Redesigning a minibinder against YhbY

The target is the bacterial ribosome assembly RNA-binding protein YhbY.

Target sequence: MSELTGKQKRFLRGLGNAIKATISVGKSGITDNTYLSVNNGFNTKELIKVKVQDGCDLDKKEVAEMISEGTQSQIVQIIGNNILLYKCHHEKPIITLPD

Starting binder: GHPPPAVAALLAALEFFSASALIYLFNYIINNGGGLPKPERRILIHAILKRIIERRKERKGGKKKKEEEEEDEEDEEEEEEQQ

The predicted pose of the binder on its target:
């Protein structure tokens, strides 16, 4: 499934409230290390939060879209400076999405 | 500065790449550097992703007419409206 439903996004948002941002996009913008860090995080997790720092001049929606496309993940939520991303583990899913 | 001529040529060629080819090239450069200095790598990966996003938006263009932040809020209001 390539696009999350509203119900699924609400479910993931609930899980995401407890998640800390482990990747940041700062003054340098999005770099190759940004994508590598998110991809490495998705090796063990299905839900990751990225923080866009105050020094970043990029539009937060554009940042979310670029990271989503570059890591083949889906945008669950953009709130303030935080972007919540989801990527399903096809072989061993961790999170069971509601239908 | 300006990108080297080979990078500029590749940038111009991106519009002719299939979606699969764009994704492959992106991952190749991310993992291998593509034989490029870091500044040129960043320019190219950014351009590749923008092209991928443009293709997705072109495909979805007919559905995005009146899609606004307000419609996302209407989803939330739907939830509240369940009186």
């Amino acid at each position: 499934m390539s696009e999350l439903t509203g119900k699924q996004k609400r479910f993931l948002r609930g899980l995401g409230n407890a998640i800390k941002a482990t990747i940041s996009v700062g003054k340098s913008g999005i770099t190759d290390n940004t994508y590598l860090s998110v991809n490495n995080g998705f090796n063990t997790k299905e839900l990751i939060k990225v923080k866009v720092q105050d020094g970043c001049d990029l539009d937060k929606k554009e940042v979310a879209e670029m990271i989503s496309e570059g890591t083949q993940s889906q945008i669950v939520q953009i709130i303030g400076n935080n972007i919540l991303l989801y990527k399903c583990h096809h072989e061993k899913p961790i999170i069971t999405l509601p239908d | 500065g300006h990108p080297p001529p080979a990078v500029a040529a590749l940038l111009a060629a991106l519009e002719f790449f299939s979606a699969s080819a764009l994704i492959y090239l992106f991952n190749y450069i991310i993992n291998n550097g593509g034989g490029l200095p870091k500044p040129e790598r960043r320019i190219l990966i950014h351009a590749i992703l923008k092209r991928i996003i443009e293709r997705r938006k072109e495909r979805k263009g007919g559905k995005k007419k009146k899609e606004e932040e307000e419609e996302d809020e209407e989803d939330e209001e739907e939830e509240e409206e369940q009186q």

All structures and binding effects here are computed, not measured.

The R41L/E69V variant probably binds about as strongly as the starting design. The swaps replace charges with hydrophobic groups in the binder's third and fourth helices, but neither version docks convincingly, so there are no contacts to compare. The start remains the working design.

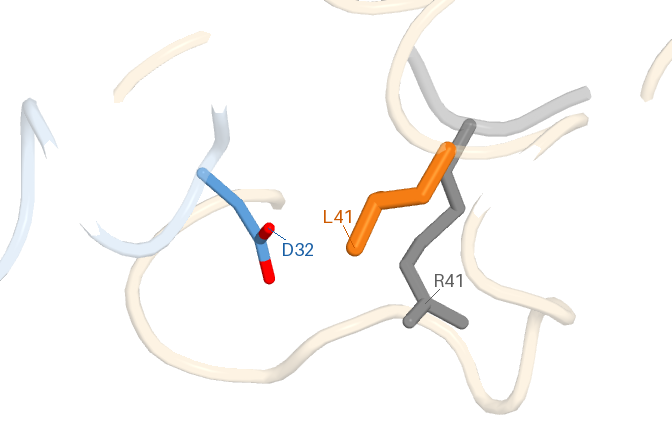
R41L near target D32, with the old side chain gray, the new one orange and the target blue. These views use one predicted model apiece and draw its polar contacts as dashes; the text counts only contacts that most of the models share.

I45L/R56I yields a binder predicted to grip the target less firmly than the working design. Both swaps lie in helix 3. With still no reliable pose, the loss has no structural explanation, and they are dropped.

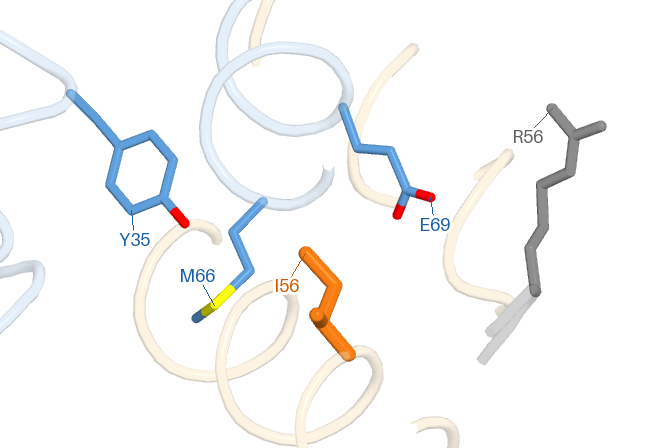
R56I with target Y35, M66 and E69, the old binder laid onto the new pose.

The binder is changed by I30L/N31Y, in helix 2. What follows for predicted binding is a large enhancement. A defined pose emerges: binder L30 rests against target D32, Y35 and L36, while binder Y31 meets target L36 and hydrogen-bonds to target N39. Leucine branches farther from the backbone than isoleucine, and tyrosine offers a broad ring with a polar tip, so together they plausibly fit this partly hydrophobic helix face better. This becomes the working design.

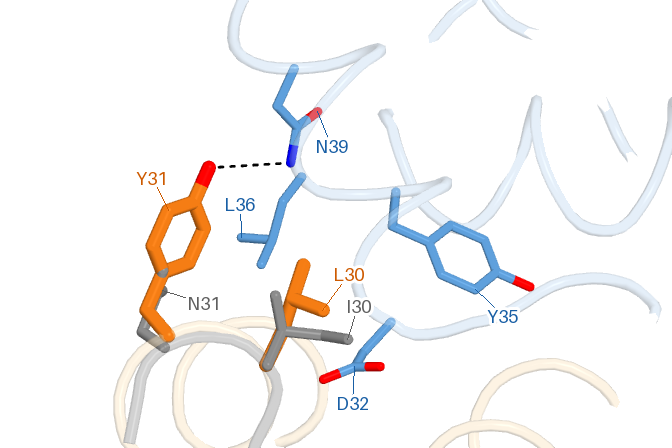
I30L/N31Y with target D32, Y35, L36 and N39.

As long as I23S/E71I is included, the binder is expected to track the working design closely. The pose shifts, and serine in helix 2 gives up the faint contact of binder I23 with target Q72. Position 71, in helix 4, makes no lasting contact either way. Neither swap is kept.

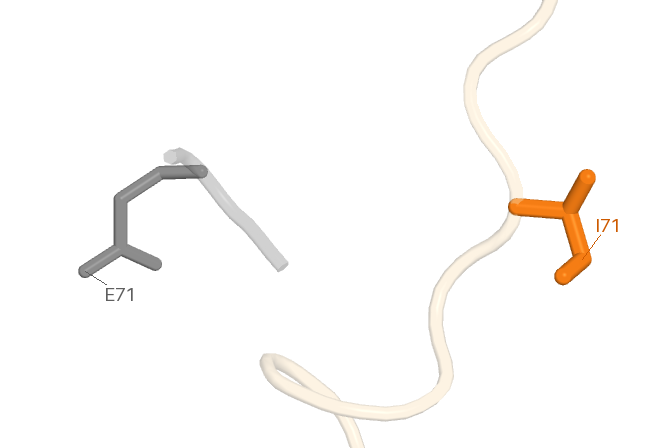
E71I, the old binder laid onto the new pose, with no target residue close enough to draw.

Here H46F/E71Y lowers predicted binding. Binder H46, in helix 3, hydrogen-bonds to the backbone of target I30 and lies against target I30, Y35 and M66. Phenylalanine cannot form that bond and keeps only M66. Binder Y71 reaches target I75, but the pose moves and binder I45 leaves target D32. Losing a polar anchor may outweigh the new packing. The pair is discarded.

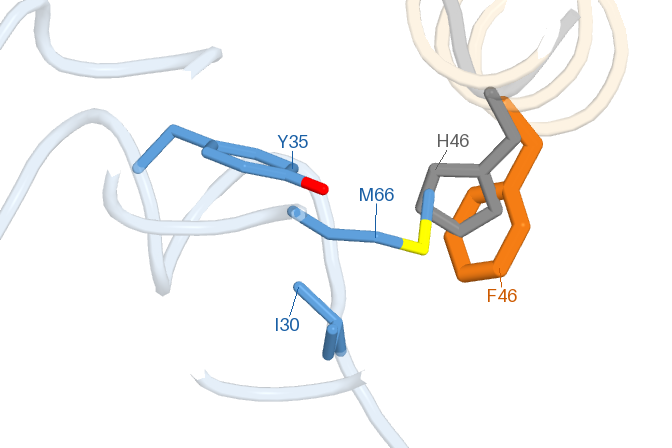
H46F with target I30, Y35 and M66.

The I29V/G34K variant probably binds as strongly as the working design. Neither position, in helix 2 and the following loop, engages the target before or after. A shift in pose separates binder I52 from target E69 at no evident cost. The working design stands.

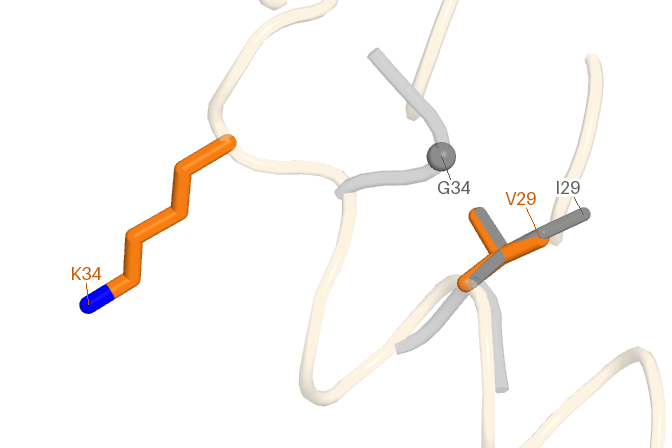
I29V/G34K, with no target residue close enough to draw.

K38R/I52L/E69V/D72L yields a binder that, in the model, grips the target more firmly. Only position 52, in helix 3, holds a steady contact, and leucine leans on target E69 as isoleucine did. The contacts do not explain the gain. Removing two acids from helix 4 might ease repulsion from this acidic target surface, but no swap is tested alone. All four enter the working design.

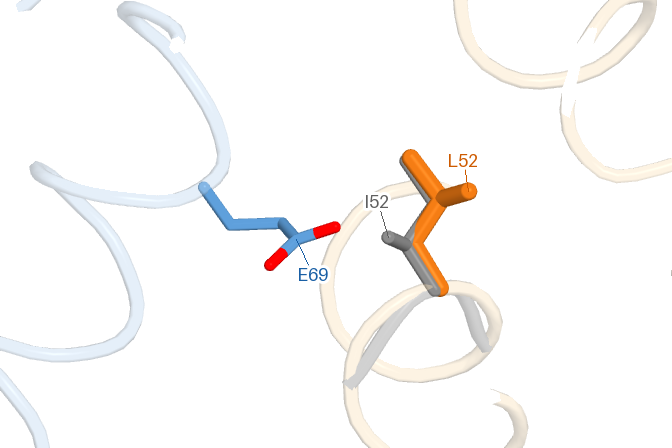
I52L with target E69.

The binder is changed by F26D/L30F, in helix 2. The predicted result is severe impairment, with no dependable pose. Binder F26 had covered target Y35 and G70, and binder L30 had fitted against target D32, Y35 and L36. Aspartate puts a charge where a ring was packed, and phenylalanine may be too bulky at 30. Either could be responsible, and both are dropped.

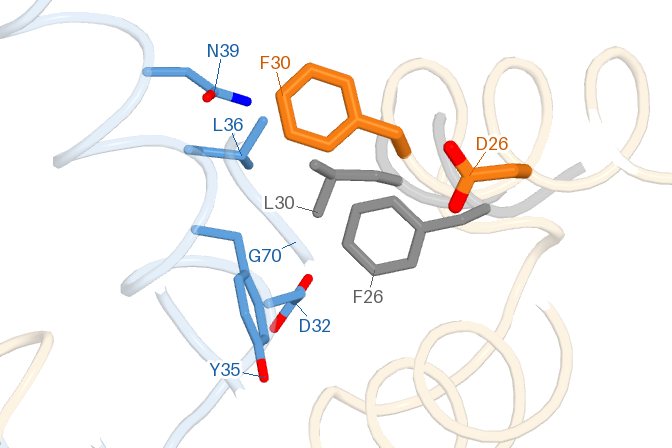
F26D/L30F with target D32, Y35, L36, N39 and G70, the variant laid onto the earlier pose.

As long as H2P/R42I/K50R/L52K is included, the binder is predicted to fall far short of the working design. It no longer docks convincingly. Binder H2, in a loop, had no steady contact. In helix 3, R42 had hydrogen-bonded to the backbone of target S28 and I30, K50 had rested on target M66, and L52 on target E69. With several contacts altered at once, the cause is unclear. The set is rejected.

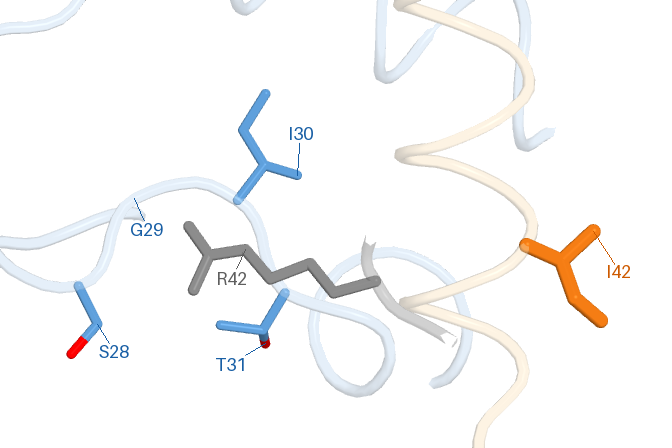
R42I with target S28, G29, I30 and T31, the variant laid onto the earlier pose.

Here I45L/K50R keeps predicted binding steady. In helix 3, binder L45 retains target D32 but loses Y35, while binder R50 keeps target M66 and adds a salt bridge to E62. The effects may cancel, or both may be small. Neither swap is carried forward.

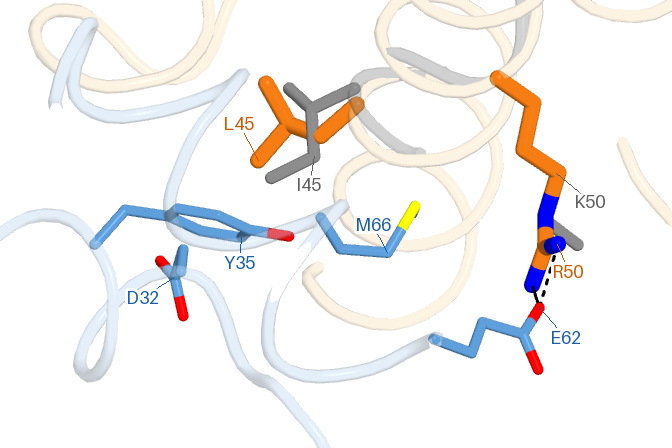
I45L/K50R with target D32, Y35, E62 and M66.

The F26M/L30P/K57R/K60N variant probably binds far less strongly. Binder M26 stays on target Y35, adding a backbone hydrogen bond, but loses G70. Binder P30 keeps leucine's partners, though proline tends to distort a helix. In helix 3, R57 preserves a salt bridge to target E65, whereas N60 forfeits one to target E3. As the pose shifts, binder N27 and L49 gain contacts, but binder I45 and H46 release target Y35. A strained helix 2 and looser packing around that tyrosine are plausible causes. The swaps are dropped.

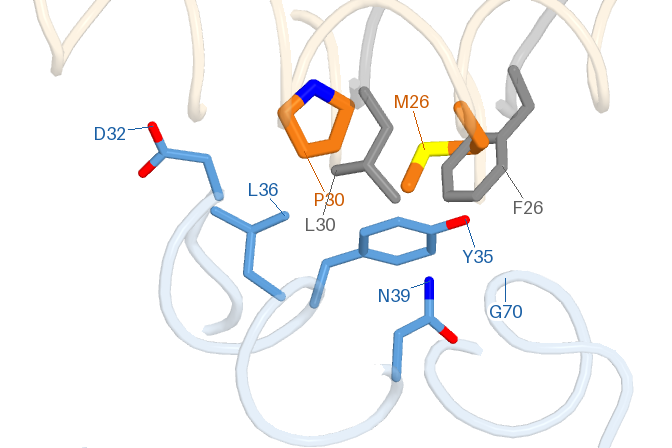
F26M/L30P with target D32, Y35, L36, N39 and G70.

R41G/R42E/H46N/R56Y yields a binder expected to grip much less firmly than the working design. These helix 3 swaps remove the salt bridges from binder R41 to target D32 and from binder R56 to target E69. Binder E42 loses arginine's backbone bonds and sets a negative charge beside target D32. Binder N46 keeps histidine's hydrogen bonds but packs less widely. Helix 4 gains contacts with target I75 and K61 in the shifted pose, yet these apparently cannot offset the poorer charge match. The set is discarded.

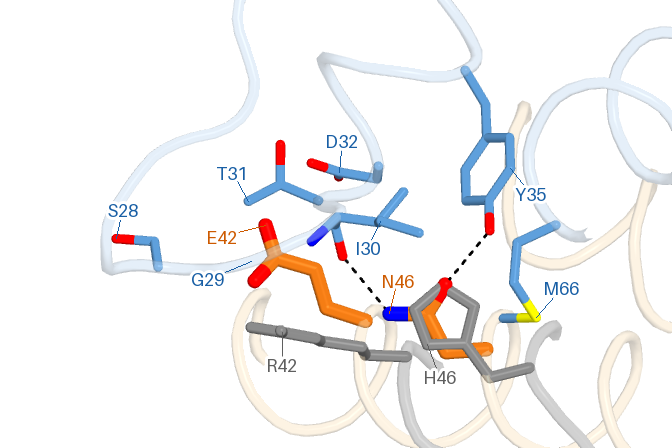
R42E/H46N with target S28, G29, I30, T31, D32, Y35 and M66.

The binder is changed by L30I/Y31N/K57R/D75E. What follows in the prediction is impairment. With the original helix 2 residues restored, the pose moves: binder I30 misses target Y35, and binder N31 only grazes target L36, with no bond to N39. Binder R57 still pairs with target E65, and position 75 in helix 4 stays out of contact. This supports the value of binder L30 and Y31 as a pair, and the working design keeps them.

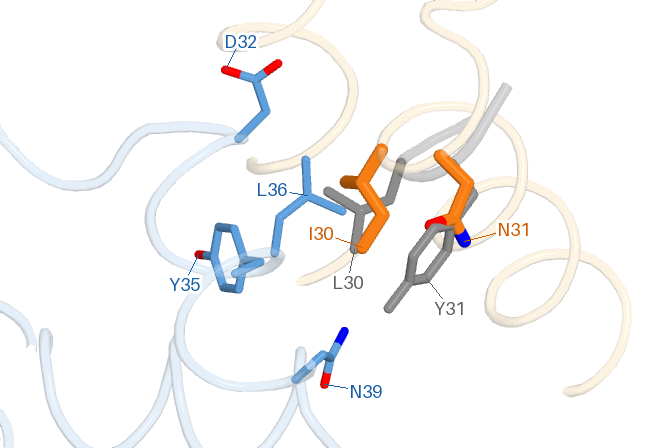
L30I/Y31N with target D32, Y35, L36 and N39.

As long as P3A/N32H is included, modelled binding stays level with the working design. The pose shifts, but neither the loop position nor the helix 2 position holds on to the target, before or after. The swaps are set aside.

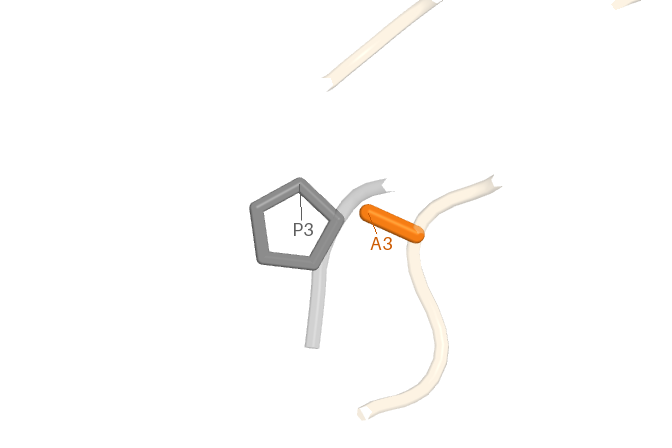
P3A, with no target residue close enough to draw.

Here R42I/L49A raises predicted binding. In helix 3, binder I42 trades arginine's backbone hydrogen bonds for packing against target D32. Binder L49 had touched target Y35, M66, E69 and G70, while alanine reaches only M66. The smaller side chain may let the helices settle differently: binder I23 now rests on target Q72 and binder R38 on target D32, although binder H46 loses a hydrogen bond to target Y35. Neither swap can take sole credit, but R42I is evidently tolerable in this pairing. Both join the working design.

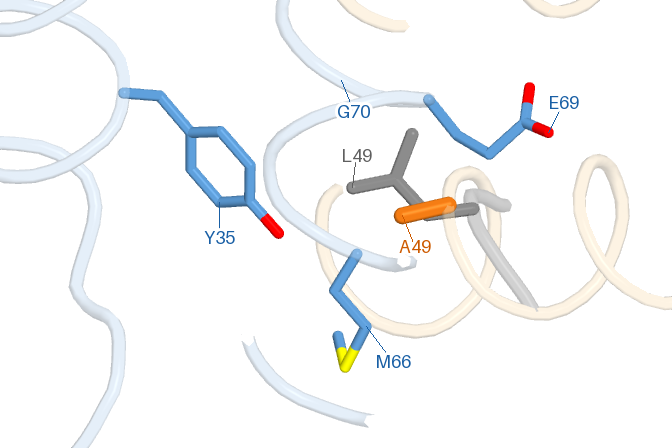
L49A with target Y35, M66, E69 and G70.

The R41L/L52K variant probably binds far less strongly, and it has no reliable pose. In helix 3, it removes the salt bridge from binder R41 to target D32 and replaces the leucine lying on target E69. Lysine might seem a natural partner for that glutamate, yet both designs containing L52K lose their pose. Position 52 may need a hydrophobic side chain, though L52K is never tested alone. The pair is dropped.

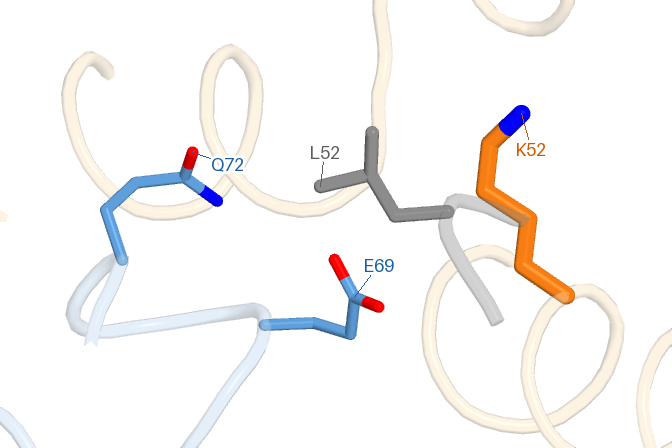
L52K with target E69 and Q72, the variant laid onto the earlier pose.

The best design therefore carries I30L/N31Y/K38R/R42I/L49A/I52L/E69V/D72L. It has a confidently modelled interface and is predicted to bind far better than the start.

Final binder: GHPPPAVAALLAALEFFSASALIYLFNYILYNGGGLPRPERIILIHAIAKRLIERRKERKGGKKKKEEVEELEEDEEEEEEQQ

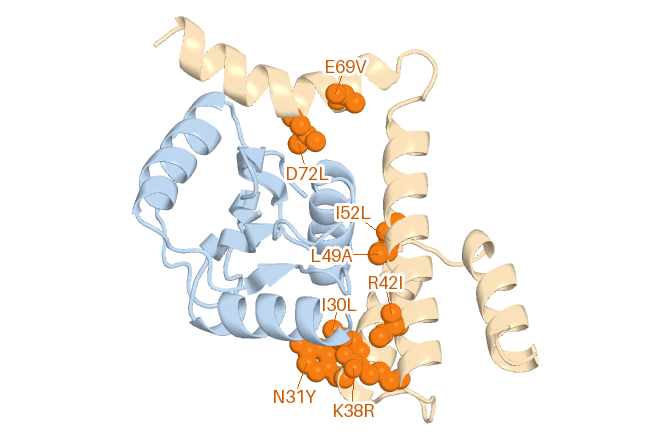
The final complex, with the target pale blue, the binder pale orange and the changed side chains as orange spheres.

The predictions favor a binder that covers target Y35, L36 and M66 with helices 2 and 3 and meets the surrounding acids with positive charge. On helix 2, they favor an aromatic ring at 26, leucine at 30 and tyrosine at 31, which also bonds to target N39. On helix 3, they favor histidine at 46 to bond with the target I30 backbone, aliphatic side chains at 42, 45, 52 and 53, and, alongside I42, a small residue at 49. Binder K50 adds packing on target M66. Basic residues complete the interface: binder R38 and R41 pair with target D32, R56 with target E69, and K60 with target E3.

The changes to avoid, all inferred from combined swaps, are acids at binder 26 or 42, proline or a bulky ring at 30, phenylalanine at 46, lysine at 52, and stripping away the salt bridges.